# Shaping a nanobody against threonylcarbamoyl-AMP synthase

Our target is threonylcarbamoyl-AMP synthase from the plant Dorcoceras hygrometricum, possibly just one domain of it.

Target sequence: MEDYAQEAVKVVKVGKVITVPTDTLYGFACSMDAVHRIYEIKGRKYTSPLAICVGDVEDIQHFVVTDHLPNGLLNSLLPGPVTLVLRRGVSSILEKSLNSGLESIGVRVPDCNFIRLIARGSGSALALTSANLSGHTSSLDIKDFENLWKYCAYIYDGGVIPSDRAGSRVVDLTEP

Starting nanobody, our binder: EVQLVESGGGLVQAGGSLRLSCVASGITDSGGNMAWYRQPPGNERDWVATIIGGLTSYADSVKGRFTVSRDNAKNTLYLQMNSLEPEDTATYYCWDAIHEIWGQGTLVTVSS

The two are predicted to dock like this:
């Protein structure tokens, strides 16, 4: 696993998109400066929301506004199959084109060591979205999106993700 | 330096077979996305087949007739083309997605 993650980090750092399993669905992931490639694959407009994957819960504060949250709240929800919606803030280091025009962004720390290792190795966060065309059903098996394989530099096959985990739970934490 | 060199093209009768090779040098990652494209005379370059790790995917026009494979020990990508049709006439190019490089191409001519 760690060897594959180190290879994945190298691929992500040169601006390519990979397919990775998560604790919920298969995802397309890339570095923050390569997010345009995900939009090209998905057919999404820049204003369509993507999430970021952060490797460690304590690093979330570098990307989004968290100072209004009770102590311990983030660690009670993450890691896990949860997407936290938080305000970007004026001091965020996130790529401006990611969710352009939107004040908030989804944040994931998946309960999945592989993608977390890649996020850590990237030195920042990963742009992350489900591995499907925009508006189509999400993918639990790499075979569910065979028509999109050609757009990915690597595909990391973690097997079939259990069907009872069709997506992350969204929790809006933008307000005090 | 990453370099791709295709070979194996030529003239073949309809219904025949050819195997194309693409020798890669300077590539150290054995599971990355590599692909075959083809450019018919006077037309744009079209996707033919992709291999990523052990996974393969094909354009509808070649599915069941063409097989892409990779020999990691030789750093070589192959395209086995069976039941060739005149419409398969094209210059065939090897593509490495990670480094975004093309080979020089190898011409396949399928006579009726």
């Amino acid at each position: 696993m760690e060897d594959y993650a180190q290879e994945a980090v190298k691929v992500v750092k040169v601006g390519k998109v990979i397919t990775v399993p998560t604790d919920t669905l298969y995802g397309f992931a890339c570095s923050m400066d390569a997010v345009h490639r995900i939009y090209e694959i998905k057919g999404r407009k820049y204003t369509s929301p993507l999430a970021i994957c952060v490797g460690d819960v304590e690093d979330i504060q570098h990307f989004v506004v968290t100072d209004h949250l009770p102590n311990g709240l983030l660690n009670s929800l993450l890691p896990g199959p949860v997407t936290l919606v938080l305000r970007r803030g004026v001091s965020s280091i996130l790529e401006k084109s990611l969710n352009s025009g939107l004040e908030s962004i989804g944040v994931r720390v998946p309960d999945c060591n592989f993608i977390r290792l890649i996020a850590r190795g990237s030195g920042s966060a990963l742009a992350l979205t489900s591995a499907n065309l925009s508006g189509h059903t999400s993918s639990l098996d790499i075979k569910d999106f065979e028509n999109l394989w050609k757009y990915c530099a690597y595909i990391y096959d973690g097997g079939v993700i259990p069907s009872d985990r069709a997506g992350s739970r969204v929790v809006d934490l933008t307000e005090p | 330096e990453v370099q791709l060199v295709e070979s194996g093209g030529g003239l073949v009768q309809a219904g025949g077979s050819l195997r194309l090779s693409c020798v890669a040098s300077g590539i150290t990652d054995s599971g990355g996305n590599m692909a075959w494209y083809r450019q018919p005379p006077g037309n744009e370059r079209d996707w033919v087949a992709t291999i990523i790790g052990g996974l393969t995917s094909y354009a509808d026009s070649v599915k069941g007739r063409f097989t892409v494979s990779r020999d990691n020990a030789k750093n070589t990508l192959y395209l086995q083309m069976n039941s060739l049709e005149p419409e398969d006439t094209a210059t065939y190019y090897c593509w490495d997605a990670i480094h975004e490089i093309w080979g020089q191409g190898t011409l396949v001519t399928v006579s009726s």

We number each chain sequentially, without an antibody numbering scheme. The target's site combines a strand carrying Y154 and I155, loop residues K16, C152 and A153, and helical residues including Y4, E7, I142, E146, W149 and K150. Every structure here is computed, and each change in binding reflects a model's judgment of the interface, with nothing measured.

## The aromatic surface and its neighbours

We begin in the binder's CDR2 with L55F, which is predicted to be damaging. The leucine nestles against target I142, W149 and I155, whereas with phenylalanine the model cannot place the nanobody reliably. A rigid ring may fit this hydrophobic patch less well than a branched chain, so we keep leucine.

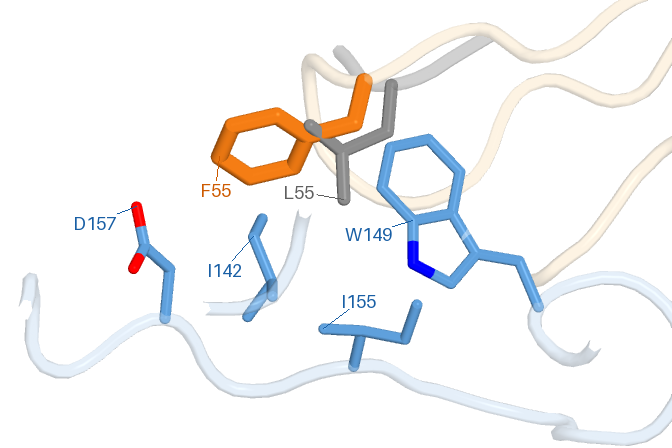
L55F beside target I142, W149 and I155, with the old side chain gray, the new one orange and target residues blue. Throughout, dashed lines are the polar contacts of just the one model drawn; the description keeps to bonds found in a majority of the models.

In CDR3, I98V is predicted to be tolerated. Isoleucine rests on target Y154, while the shorter valine only grazes it, along with K16 and A153. That packing seems dispensable, but with no gain, isoleucine stays.

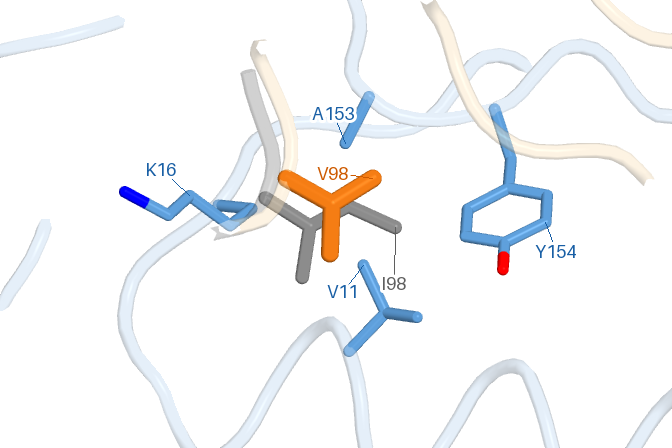
I98V with target V11, K16, A153 and Y154.

For G32E in CDR1, the prediction is severely damaging. The glycine lies lightly against target A153 and Y154, and the glutamate variant has no dependable binding pose. There may be no room for a large side chain so near the strand.

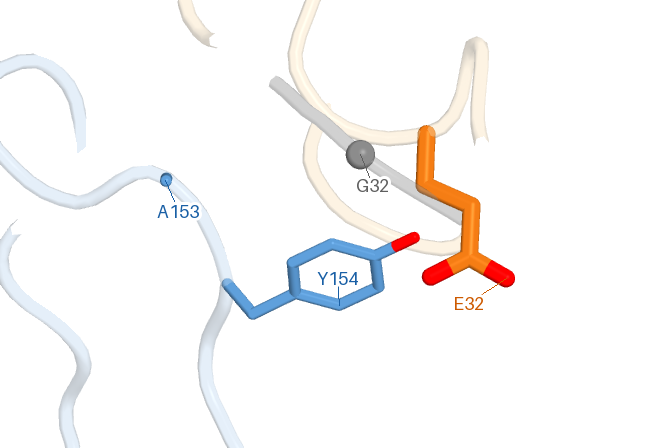
G32E laid onto the earlier design's pose, near target A153 and Y154.

D29L, also in CDR1, is predicted to be tolerated. The aspartate's hydrogen bond to target Y154 disappears, and leucine finds no lasting partner. Elsewhere, binder S57 gains a hydrogen bond to target E146, which may compensate. We retain aspartate.

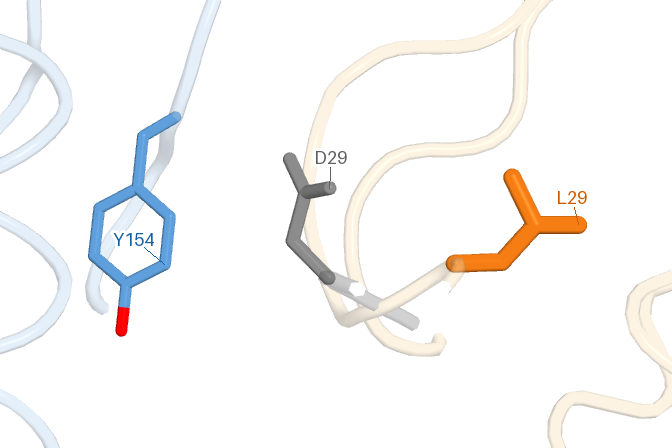
D29L near target Y154.

## CDR3 beside the target's K16

The model predicts A97W to be damaging. Alanine just brushes target K16, and with tryptophan the complex becomes uncertain. The bulky indole probably crowds this edge, so the starting sequence remains the best design so far.

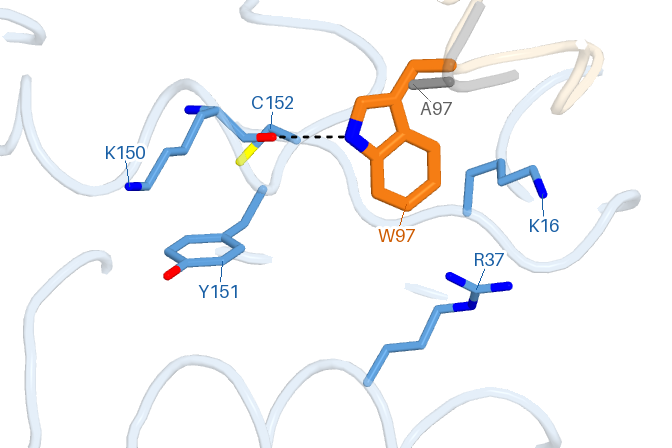
A97W with target K16, R37, K150, Y151 and C152.

E100D is predicted to be advantageous. Glutamate lies along target K16 and forms salt bridges with it and with target R37. Aspartate, the same charge on a shorter chain, keeps only the bridge to K16. Perhaps a less flexible side chain costs less to hold in place, though the contacts alone don't explain the gain. We carry D100 forward.

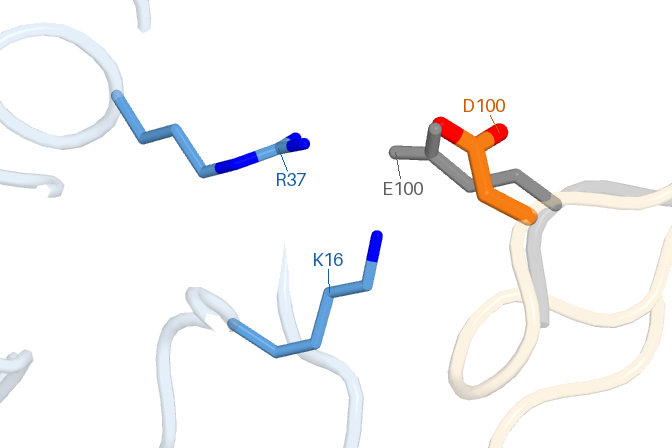
E100D with target K16 and R37.

## Along the strand and the adjoining helix

N33E in CDR1 is predicted to be highly damaging next to the best design so far. Asparagine hydrogen-bonds to the backbone of target K150 and C152, and it sits against A153, pairing with it backbone to backbone. With glutamate, no convincing pose emerges. An amide can donate hydrogen bonds to backbone carbonyls, which a longer, charged carboxylate cannot, and that probably explains the loss.

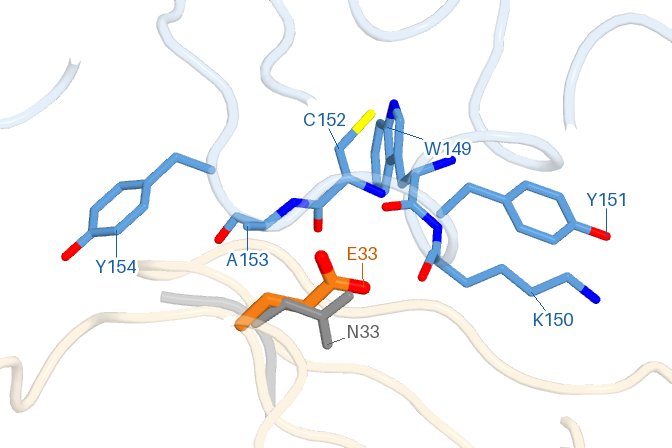
N33E laid onto the earlier design's pose, beside target W149 through Y154.

In CDR2, the model finds S57R severely damaging. Serine makes only glancing contact with target E146 and W149. You might expect arginine to pair with that glutamate, but the model no longer settles on a pose. Its bulk may be the obstacle.

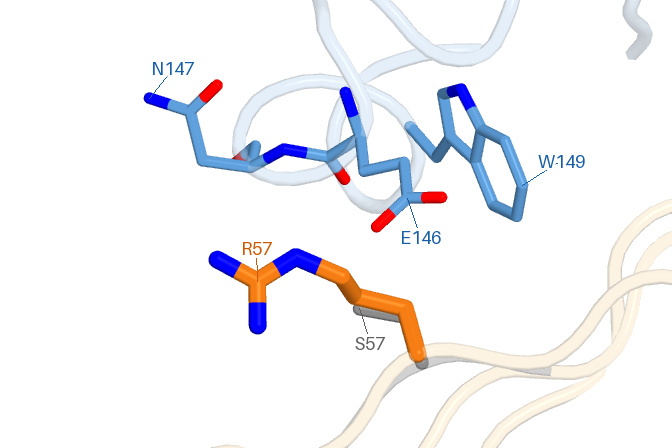
S57R with target E146, N147 and W149.

G32L is predicted to be very damaging. Glycine's light contact with target A153 and Y154 again gives way to an uncertain complex. Since charged and hydrophobic replacements both fare badly, this position likely needs glycine's small size or its backbone freedom.

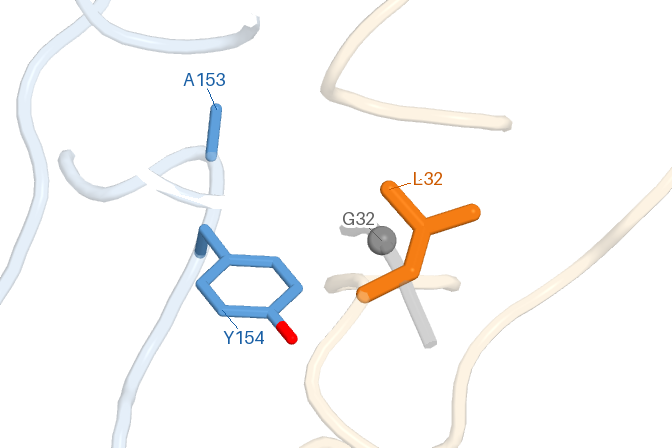
G32L with target A153 and Y154.

The prediction for D29G is damaging. In the best design so far, the aspartate leans on target Y154, while glycine merely skims target E7. The surroundings shift as well. Binder G31 gains a backbone hydrogen bond with target I155, binder S57 bonds to target E146, and binder A97 meets target A153. Meanwhile, target K150 loses its hydrogen bond from binder N33 and its packing with binder W47. Because leucine is tolerated here, I suspect glycine's flexibility lets the loop rearrange unfavorably.

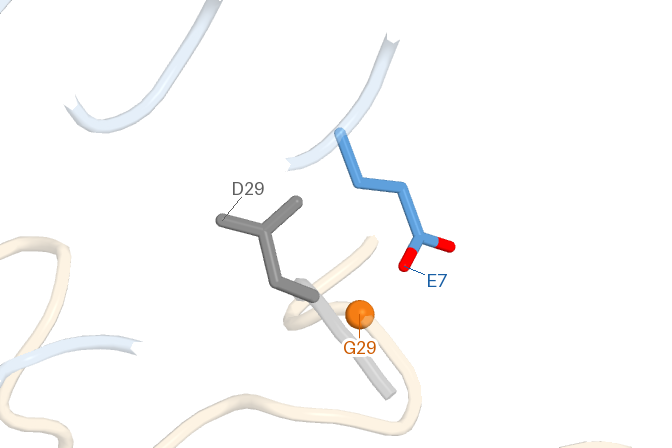
D29G near target E7, with the old binder laid onto the new pose.

S57E comes out as damaging in the model. Serine grazes target E146 and W149, and glutamate grazes only E146. Like charges could repel here, but arginine fares worse still, so charge cannot be the whole story. None of these mutations is kept.

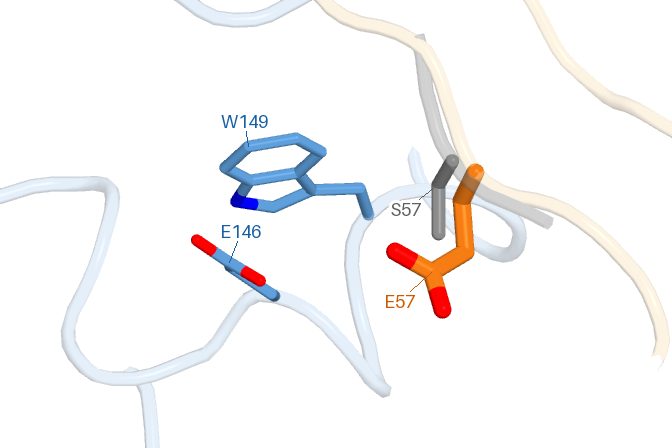
S57E with target E146 and W149.

## The rims of the site

G31R in CDR1 is predicted to be advantageous. Where glycine hardly reaches target Y154, arginine lies against target Y4 and forms a salt bridge with target E7. The backbone of binder A97 also gains a hydrogen bond to target K16. Arginine plausibly suits this helix because its long chain can cover an aromatic ring while its charged tip meets an acid. The best design so far becomes G31R/E100D.

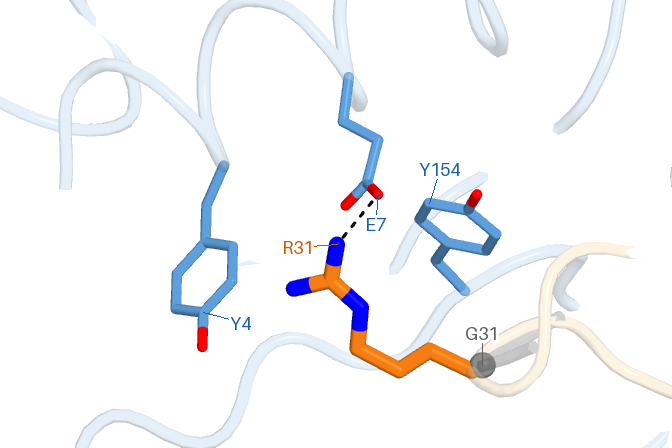
G31R with target Y4, E7 and Y154.

On that background, S57D is predicted to be damaging. Serine now hydrogen-bonds to the backbone of target E146, whereas aspartate only brushes E146, N147 and W149. All three replacements are larger and charged, which suggests that a small, neutral residue fits best. Serine stays.

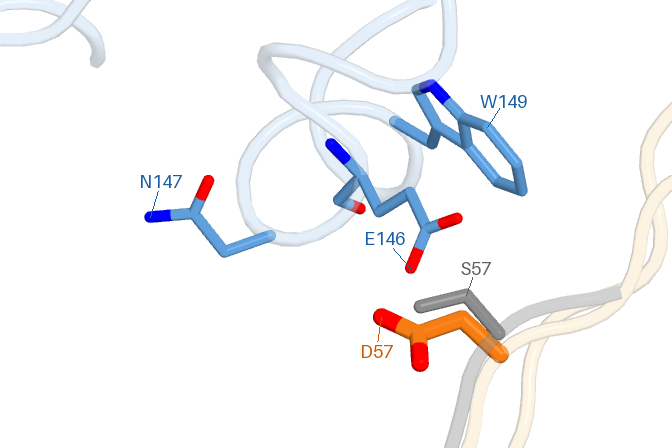
S57D with target E146, N147 and W149.

The model rates G54R, in CDR2, as advantageous. Neither glycine nor arginine holds a consistent contact with the target, so the contacts offer no explanation. An effect on loop shape or overall charge is conceivable. We add it to the best design so far.

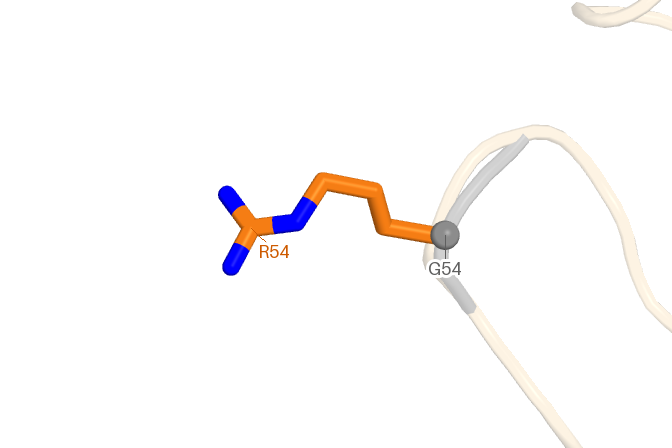
G54R, with no target residue close enough to be drawn.

## CDR1 between the target's E7 and Y154

D29F is predicted to be tolerated. Aspartate now hydrogen-bonds to and rests on target Y154, but also sits near the like charge of target E7. Phenylalanine engages neither steadily. Binder R31 and I98 lose their packing on Y154, and binder A97 trades its bond to target K16 for packing on target A153. Binder S57 settles against target W149, and binder D100 regains its salt bridge to K16. These changes seem to cancel, and we keep aspartate.

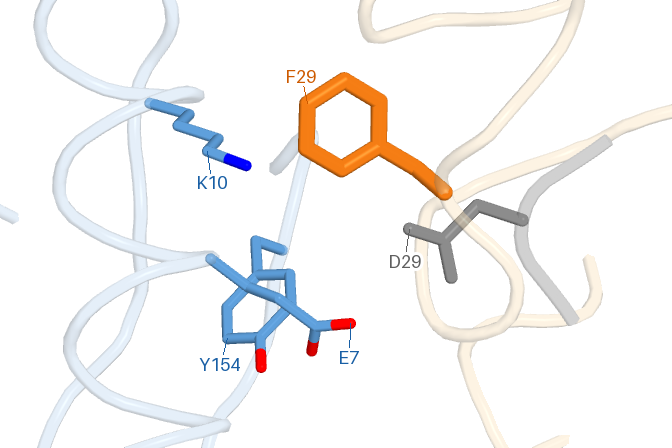
D29F with target E7, K10 and Y154.

For D29S, the model again says tolerated. Serine gives up aspartate's hold on target Y154 and only grazes target E7. Binder R31, A97, I98 and D100 shift just as they do with phenylalanine. Relief from charge repulsion may offset the lost hydrogen bond, and this mutation is not adopted either.

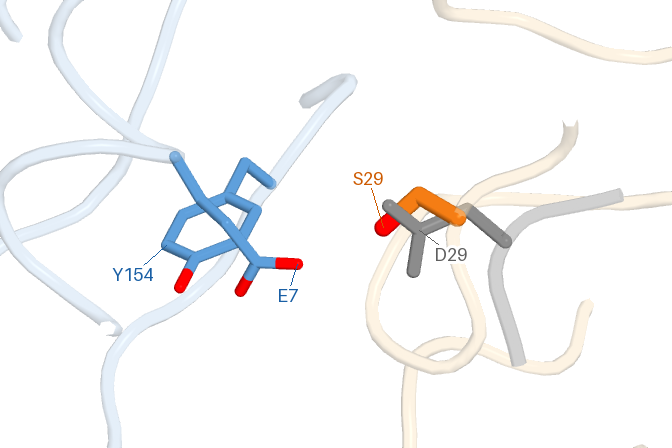
D29S with target E7 and Y154.

## The whole interface

The best design overall is G31R/G54R/E100D. Its predicted binding is far better than that of the starting nanobody, and the model is confident in its interface.

Final sequence: EVQLVESGGGLVQAGGSLRLSCVASGITDSRGNMAWYRQPPGNERDWVATIIGRLTSYADSVKGRFTVSRDNAKNTLYLQMNSLEPEDTATYYCWDAIHDIWGQGTLVTVSS

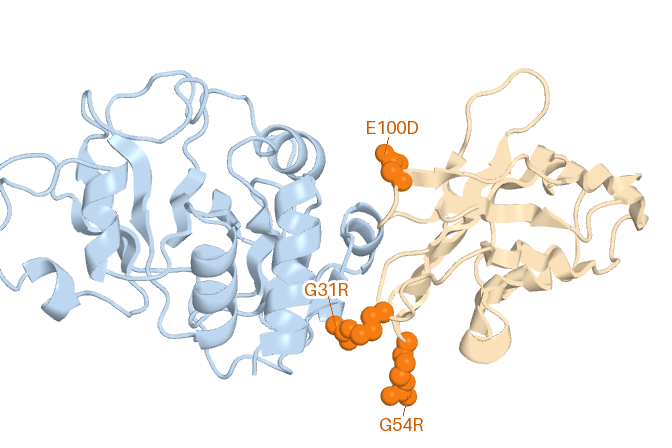
The final complex, with the target pale blue, the binder pale orange and the side chains that differ from the start as orange spheres.

So what does this target want? The predictions favor an amide at binder position 33 to bond with the backbone of target K150 and C152, and glycine beside it at 32. They favor leucine over phenylalanine at binder 55, joining binder I52 on the hydrophobic surface around target W149 and I155. Binder W47 and T50 cover target K150, although neither is varied here.

At the edges, the predictions favor binder R31 reaching target Y4 and E7, a small alanine at binder 97 beside target K16, and a small, neutral serine at binder 57. They also prefer binder R54 and D100, though neither has a steady target contact in the final model. Binder 98 accepts isoleucine or valine, and binder 29 accepts varied side chains but fares worse as glycine. Above all, the predictions argue against large side chains at binder 32 and 97, a carboxylate at 33, and either charge at 57.